The target is the copper homeostasis protein CutC from Bacillota, possibly just one domain of it.

Target sequence: MLLELIAVTAEDAVLIEKSGADRIELVSGLTEGGLTPSYGLIEKAVSSVHIPVNVMVRPHSQSFCYSRDDLAIMKNDIRIIRSLGANGVVLGMLDEEGNIAYDQLEELLMETGDMEVTFHRAIDSSRNPLDAAETLDQYKEIKTILTSGGYGDWPTRL

Starting binder: MKKKKKKLIKVEIFIPVSFNKKNALEQIQKVVKYGRELLKKIHELLKELLGENPDIVLTITLFRK

The predicted pose of the binder on its target:
């Protein structure tokens, strides 16, 4: 069992560690639901703490359906995040039919190396979140799957 | 589908908290203490619901004014 707190500044990451949390999720643009932080923020946060830092890879909040240019940006961000020594990344994507974009997922997983991967709340916007979760469970690269009230077994809100 | 590896189930919550320079550490410590208690309760609930012992992560977002 892990207790994780979201940080949006390196100073907060330090306070979260001091407070006894197990892990940090680092994001920017919290009002947009979390976006990829700047290089400087990632570098400072990762170097300032000893607990694991997982970094959001989400280039914009317009949708979870990504273009080829979006995917190229995400690949480069993953490479940078890995080079900076982060513990993992948080990502998620849908195709235009509302399914998990498995081809894009697999392209991104080729870039993550040994980092942990979390598939984020995009699963809740999928056509069938339970089927998506079962399929994502097959990817050994993916350590964490977000669960929510979007399943038939859960209330709408959780 | 075959379920061979135990994955982390992530649960997200949002907690509104007021911070200032003097009390930021204290407020985050209170959230961590509360989060530990909640994590235990969620774990027991999911264990009963799933009929197995899931590994979970509770993710907390702190809102500042």
């Amino acid at each position: 069992m892990l207790l994780e707190l979201i940080a949006v500044t390196a100073e907060d990451a330090v306070l979260i560690e001091k407070s006894g949390a197990d892990r940090i999720e680092l994001v920017s643009g919290l009002t947009e639901g979390g976006l990829t932080p700047s290089y400087g923020l990632i570098e400072k946060a990762v170097s300032s703490v000893h607990i694991p830092v997982n970094v959001m890879v989400r280039p914009h909040s317009q949708s979870f359906c990504y273009s080829r240019d979006d995917l190229a940006i995400m690949k480069n961000d993953i490479r940078i995040i890995r080079s900076l020594g982060a513990n993992g990344v948080v990502l998620g994507m849908l195709d235009e039919e509302g399914n998990i974009a498995y081809d894009q997922l697999e392209e991104l997983l080729m870039e993550t190396g040994d980092m942990e991967v979390t598939f984020h709340r995009a699963i809740d916007s999928s056509r069938n979140p339970l089927d998506a979760a079962e399929t994502l469970d097959q990817y050994k690269e993916i350590k964490t799957i977000l669960t929510s009230g979007g399943y038939g077994d859960w209330p709408t809100r959780l | 589908m075959k379920k061979k590896k135990k994955k982390l189930i992530k649960v997200e919550i949002f907690i509104p908290v007021s911070f200032n320079k003097k009390n930021a550490l204290e407020q985050i410590q209170k959230v961590v203490k509360y989060g530990r208690e909640l994590l235990k309760k969620i774990h027991e609930l999911l264990k009963e619901l799933l009929g197995e012992n899931p590994d979970i992560v509770l993710t907390i977002t702190l809102f500042r004014k």

All structures and binding outcomes here are predictions, with no experimental affinity data behind them.

The first mutant is L8M+I56F+R64W, with the starting binder as the reference. L8, on the binder's first strand, pairs through its backbone with target K143 and I145. On the second strand, I56 pairs with target L2 and R64 forms a salt bridge with target D12. Taken as a whole, this variant is predicted to bind far less tightly than the reference. Both pairings survive, but W64 only grazes D12, and binder L39 loses target L2 and L3. The missing salt bridge is a plausible contributor.

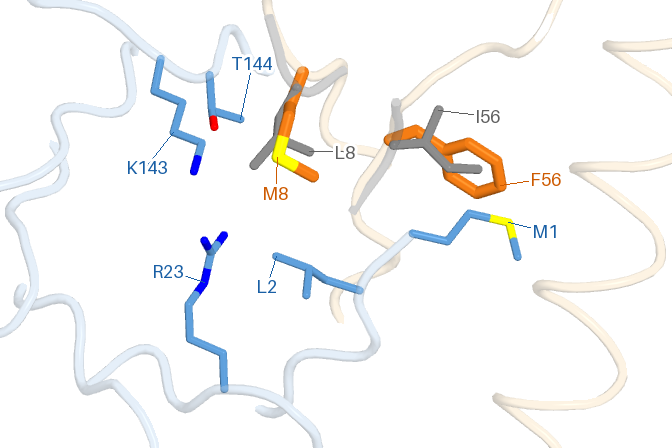
L8M and I56F near target M1, L2, K143 and T144, with old side chains gray, new ones orange and target residues blue. Throughout, dashed lines are the polar contacts of just the one model drawn; the text follows the consensus of the predictions, so the two can differ.

Next is L39I+H43A+R64L. L39, in the binder's helix, covers target M1, L2 and L3, H43 touches target M1, and R64 holds target D12. In silico, these substitutions should lower affinity. I39 reaches only M1, A43 hardly reaches it, and L64 meets D12 with no charge to offer. Thinner packing and the lost ion pair could both matter.

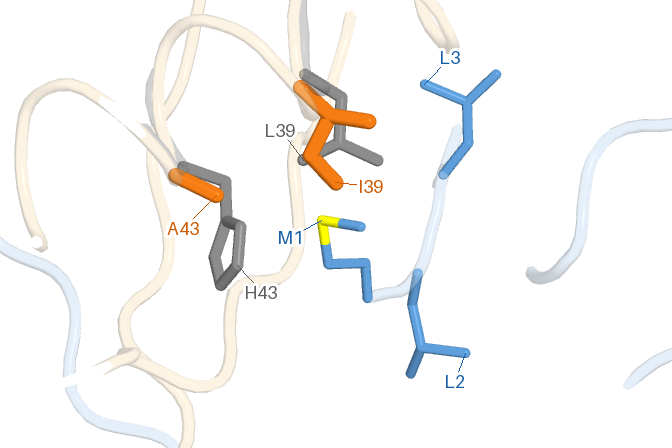
L39I and H43A beside target M1, L2 and L3.

In I9V+L49F+I56M+T59G, I9 starts out grazing target I145 and T147, helix residue L49 rests on target W154, I56 touches target M1, and strand residue T59 hydrogen-bonds to target E4. Against the target, this mutant is predicted to perform worse than the reference. F49 adds target P155, but M56 leaves M1 and G59 gives up the hydrogen bond. Glycine also favors strands poorly, which may compound the loss.

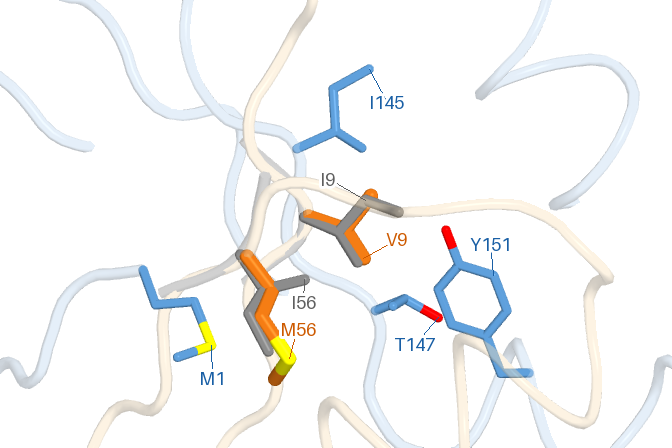
I9V and I56M with target M1, I145, T147 and Y151.

M1S+K7Q+L8Y changes the binder's N-terminal end. Binder M1 touches target Q138, K7 hydrogen-bonds to the backbone of target Y139 and I142, and L8 pairs with target K143 and I145. The modelled complex binds less tightly than the reference. S1 makes no lasting contact, Q7 only brushes target D137, and the backbone bonds to target K143 and T147 disappear. Losing the lysine's reach probably loosens this edge.

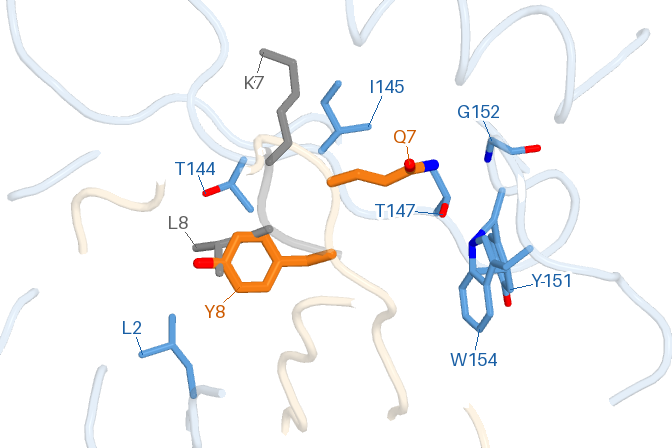
L8Y and K7Q with target L2, T144, I145 and T147.

L8Y+V32A+I56L+R64L alters the strand residues facing target K143, L2 and D12, along with V32, which sits on the helix against target L3, L5, S19 and G20. Compared with the reference, it is expected to produce much looser binding. Y8 and L56 keep their backbone pairing, but A32 retains only S19 and L64 leaves D12. An underfilled hydrophobic patch on top of the lost salt bridge could explain the drop.

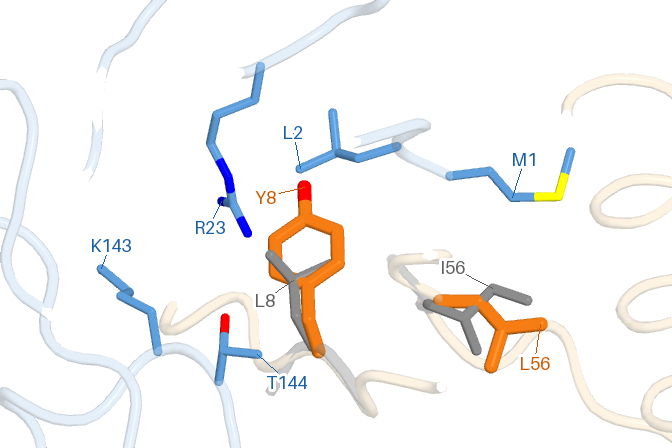
L8Y and I56L near target M1, L2, K143 and T144.

With L46N+D55R+T61I, the old contacts are helix residue L46 on target W154, D55 hydrogen-bonded to the backbone of target M1, and strand residue T61 on target I6 and L30. This variant is expected to bind less tightly than the reference. I61 keeps the same partners, while N46 and R55 lose theirs. Arginine may be unwelcome beside the target's positive N-terminus, though nothing isolates that effect.

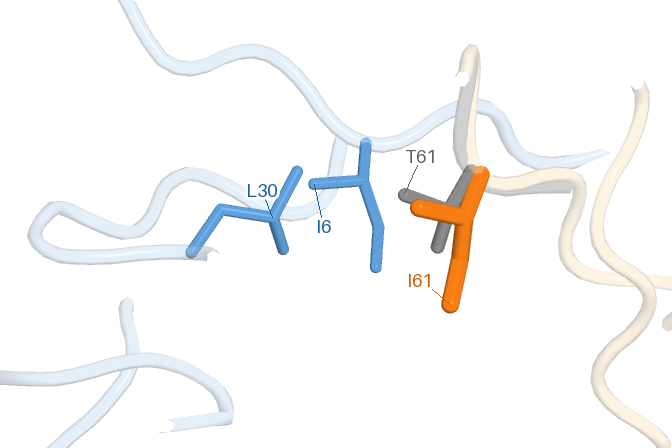
T61I against target I6 and L30.

K2H+L8A+L46A+I56V replaces K2, which has no stable target contact, and trims the residues touching target K143, W154 and M1. In silico, it should leave affinity about unchanged, so the reference stays. A8 and V56 keep their backbone bonds, while A46 loses W154 and binder D55 loses its bond to target M1. Those contacts look dispensable here, and valine, being β-branched like isoleucine, probably suits the strand.

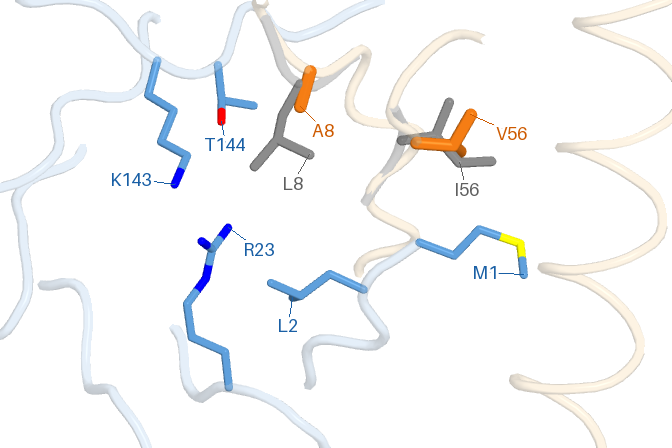
L8A and I56V near target M1, L2, K143 and T144.

V32A+H43Q+I60R+R64D involves I60, which pairs with target E4 and I6 and lays its side chain against target L3 and L5. V32 shares that patch, H43 touches target M1, and R64 binds target D12. The mutant is predicted to perform far worse than the reference. It cannot be placed reliably on the target, so there are no new contacts to read. Arginine in a hydrophobic patch and aspartate facing aspartate are both likely liabilities.

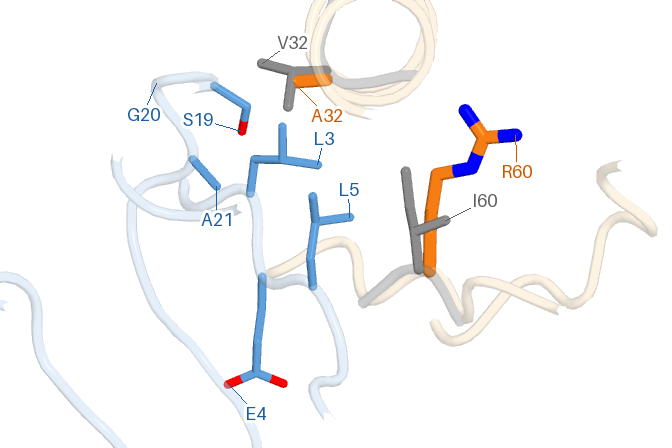
I60R and V32A with target L3, L5, S19 and G20.

In K10F+F14W+L49K+L58I, strand residue K10 starts with salt bridges to target E4 and E25 and backbone bonds to target I145 and T147. F14 skims target R121, L49 touches target W154, and L58 pairs with target L2 and E4. The computed complex binds less tightly than the reference. W14 finds target L30 and I58 keeps its pairing, but K49 disengages and F10 merely touches target L146. Neighboring backbone bonds go too, suggesting that K10 helps anchor the first strand.

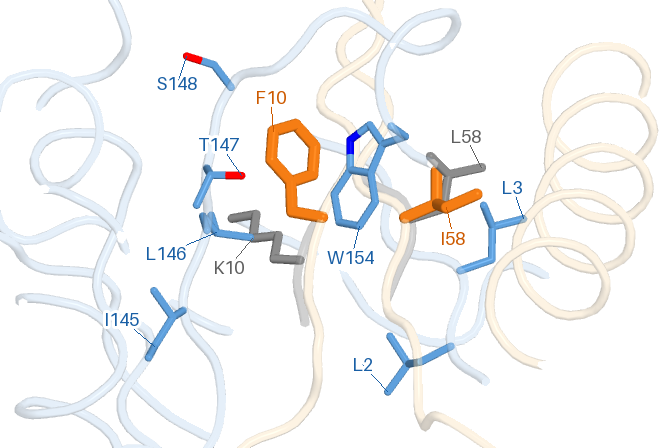
K10F and L58I with target L2, L3, I145, L146 and T147.

L8A+I13A+Q29K changes L8, against target K143 and T144, I13, a strand residue with no lasting target contact, and Q29, on the helix beside target S19. It is predicted to produce tighter binding and becomes the reference. A8 keeps its pairing, K29 still touches S19, binder V11 gains target W154, and binder E12 no longer sits close to target E25. Relief of that repulsion may help, but no single substitution can take the credit.

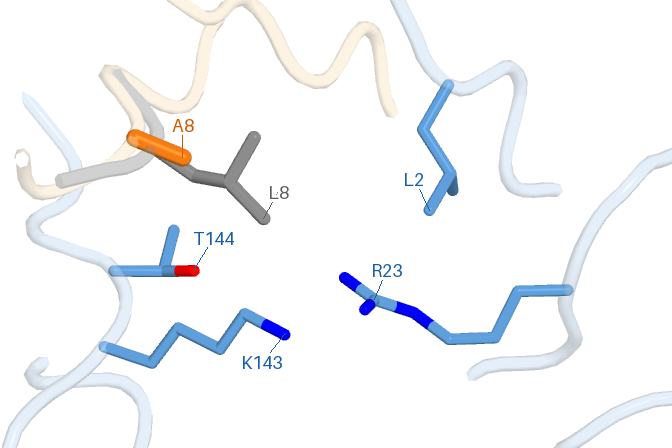
L8A with target L2, R23, K143 and T144.

On that background comes F14D+I42V+L45E+K65Q. F14 skims target R121, helix residue L45 touches target L158, and neither I42 in the helix nor the terminal K65 has a steady partner. This variant is predicted to bind more tightly than the reference, and it is carried forward. V42 now meets target W154, E45 brushes target P155, and D14 and Q65 make no lasting contact. The W154 packing might help, but the contacts explain little of the gain.

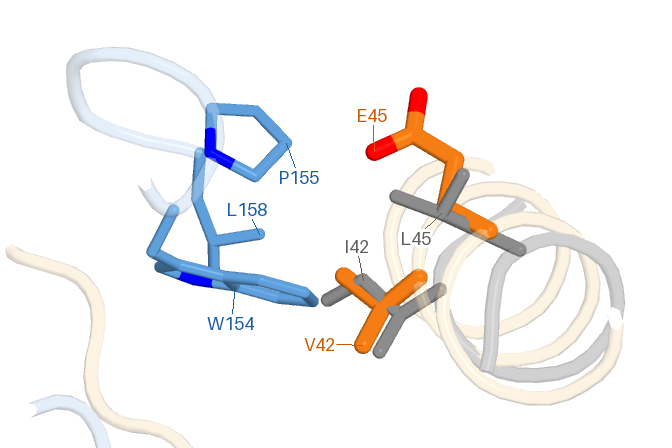
L45E and I42V near target W154, P155 and L158.

R36Q+E45R+L58V+L62Q replaces helix residue R36, which touches target L3, hydrogen-bonds to the backbone of target G20 and forms a salt bridge with target D22. E45 and L62 graze target P155 and L5 respectively, and L58 rests on target L3. In silico, the set should lower affinity. V58 keeps its contacts and R45 gains target W154 and L158, but Q36 loses both polar interactions. A shorter, neutral side chain probably cannot stand in for this arginine.

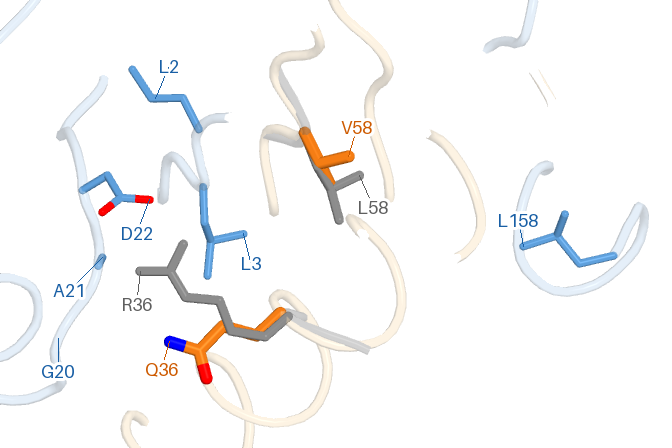
L58V and R36Q with target L2, L3, G20 and D22.

In L25F+L38N+L58Y+I60L, helix residue L25 starts against target K18 and S19, L38 has no stable target contact, and L58 and I60 both touch target L3. The predicted performance is worse than the reference. F25 adds target L15, N38 bonds to the backbone of target L158, and L60 keeps its partners. However, Y58 leaves L3, binder V11 leaves target W154, and binder I28 leaves target S19. The new shapes may disturb how helix and strands sit together.

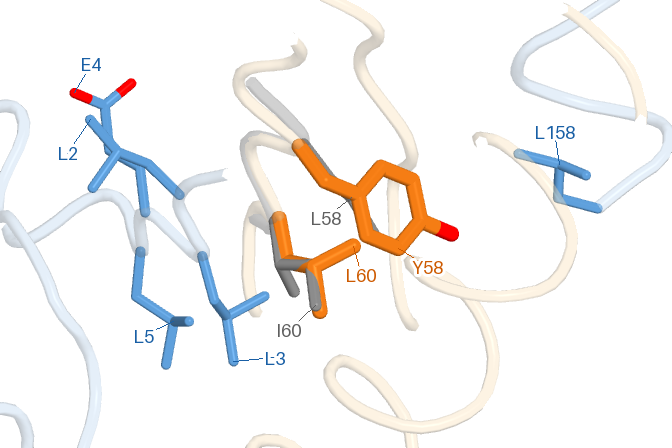
I60L and L58Y with target L2, L3, E4 and L5.

L50F+D55N+I56V changes L50, a helix residue just within reach of target Y151, plus D55 and I56, which bond to the backbone of target M1 and L2 respectively. The modelled complex binds about as tightly as the reference, which is retained. F50 stays marginal, V56 keeps its pairing, and N55 loses the hydrogen bond. That bond again appears to matter little.

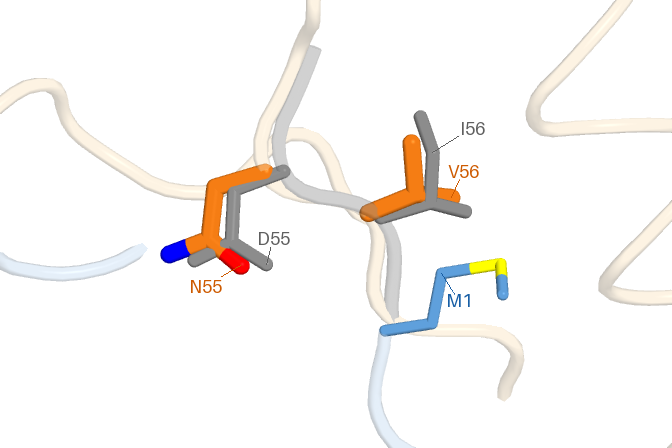
I56V and D55N beside target M1.

For A8W+K29E+V42I+L58F, the old side chains touch target T144, S19, W154 and L3, respectively. The expected result is binding equivalent to the reference, so nothing is carried forward. W8 spreads onto target M1, L2 and K143, I42 adds target L158, and E29 and F58 keep their contacts. Meanwhile binder K7 loses its hold on target D137, K143 and I145, so gains and losses may cancel. Position 8 evidently can accommodate bulk.

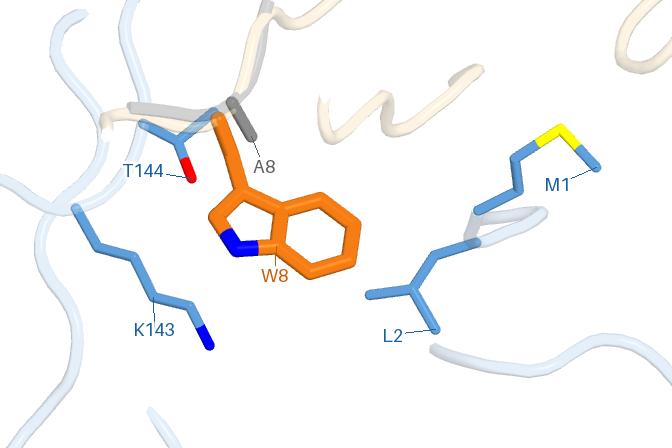
A8W with target M1, L2, K143 and T144.

K29R+L49R+L58Y+T59R alters K29 beside target S19, L49 now on target Y151, L58 on target L3, and T59 with its hydrogen bond to target E4. This variant is computed to bind less tightly than the reference. R49 and Y58 bond to the backbone of target D153 and T156 respectively. R59 trades the E4 bond for a salt bridge with target E25 but lies near target R121, while binder K10 approaches target R23. Crowded positive charge may outweigh the new bonds.

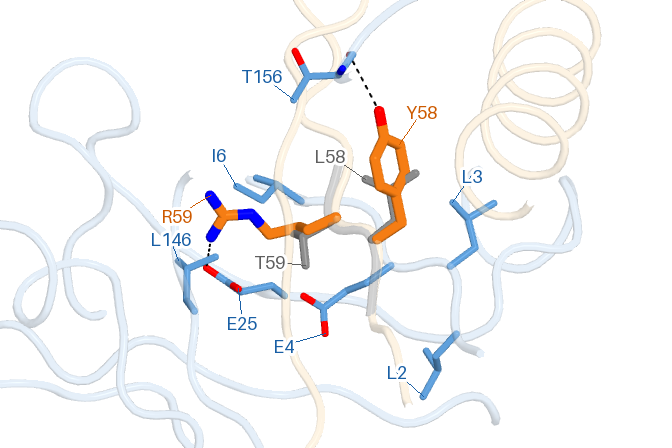
L58Y and T59R with target L3, E4, E25 and T156.

E12W+R36H+T59H+T61A replaces first-strand residue E12, which forms a salt bridge with target R121, and R36, which forms one with target D22. T59 bonds to target E4 and T61 touches target L30. In silico, this should lower affinity sharply. H59 keeps the E4 bond and A61 shifts to target I6, but W12 can only lean on R121 and target L146, and H36 retains just target L3. The lost salt bridges are the likeliest cause.

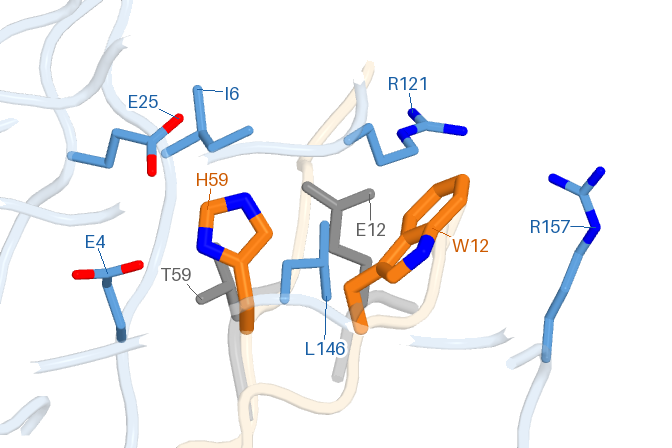
E12W and T59H with target E4, E25, R121 and L146.

In L38I+V42Y+L58I, L38 starts without a steady target partner, V42 touches target W154, and L58 touches target L3. The mutant is predicted to perform worse than the reference. Y42 reaches target Y151 as well as W154, but binder V11 loses W154, and I58 loses L3 while keeping its backbone bonds. The tyrosine may be crowding the space around the tryptophan.

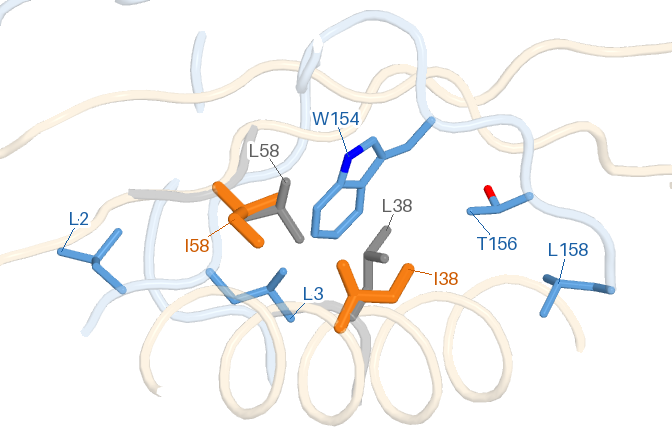
L58I and L38I with target L2, L3, W154 and L158.

The best design overall is the starting binder with L8A+I13A+Q29K and F14D+I42V+L45E+K65Q. It is predicted to bind more tightly than the start, and its interface is modelled with confidence.

Final binder: MKKKKKKAIKVEADIPVSFNKKNALEQIKKVVKYGRELLKKVHEELKELLGENPDIVLTITLFRQ

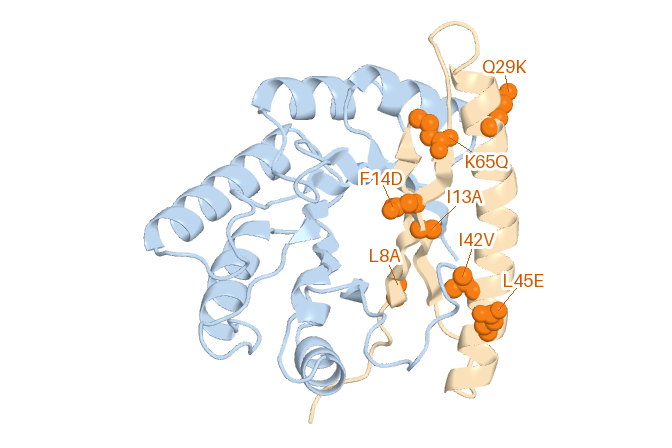
The whole final complex, with the target pale blue, the binder pale orange and side chains that differ from the start as orange spheres.

The predictions favor a binder that pairs with the target's strands on both sides: binder positions 8 and 10 with target K143, I145 and T147, and positions 56, 58 and 60 with target L2, E4 and I6. Position 8 accepts alanine or tryptophan, 56 does best with isoleucine or valine, and 58 with leucine or phenylalanine. Binder V32, L39 and I60 supply hydrophobic cover around target L3, with V11 and a modest aliphatic residue at 42 against target W154.

They also favor keeping the polar partners: binder K7 at the backbone of target Y139 and I142, K10 with target E25, E12 with target R121, R36 with target D22, T59 with target E4, and R64 with target D12. Every mutant that replaces one of these has lower predicted affinity, though always alongside other substitutions. The things to avoid are trading those salt bridges for bulk, shrinking V32, putting charge at 60, and adding positive charge near target R121. Extra contacts at the rim do not by themselves improve predicted binding.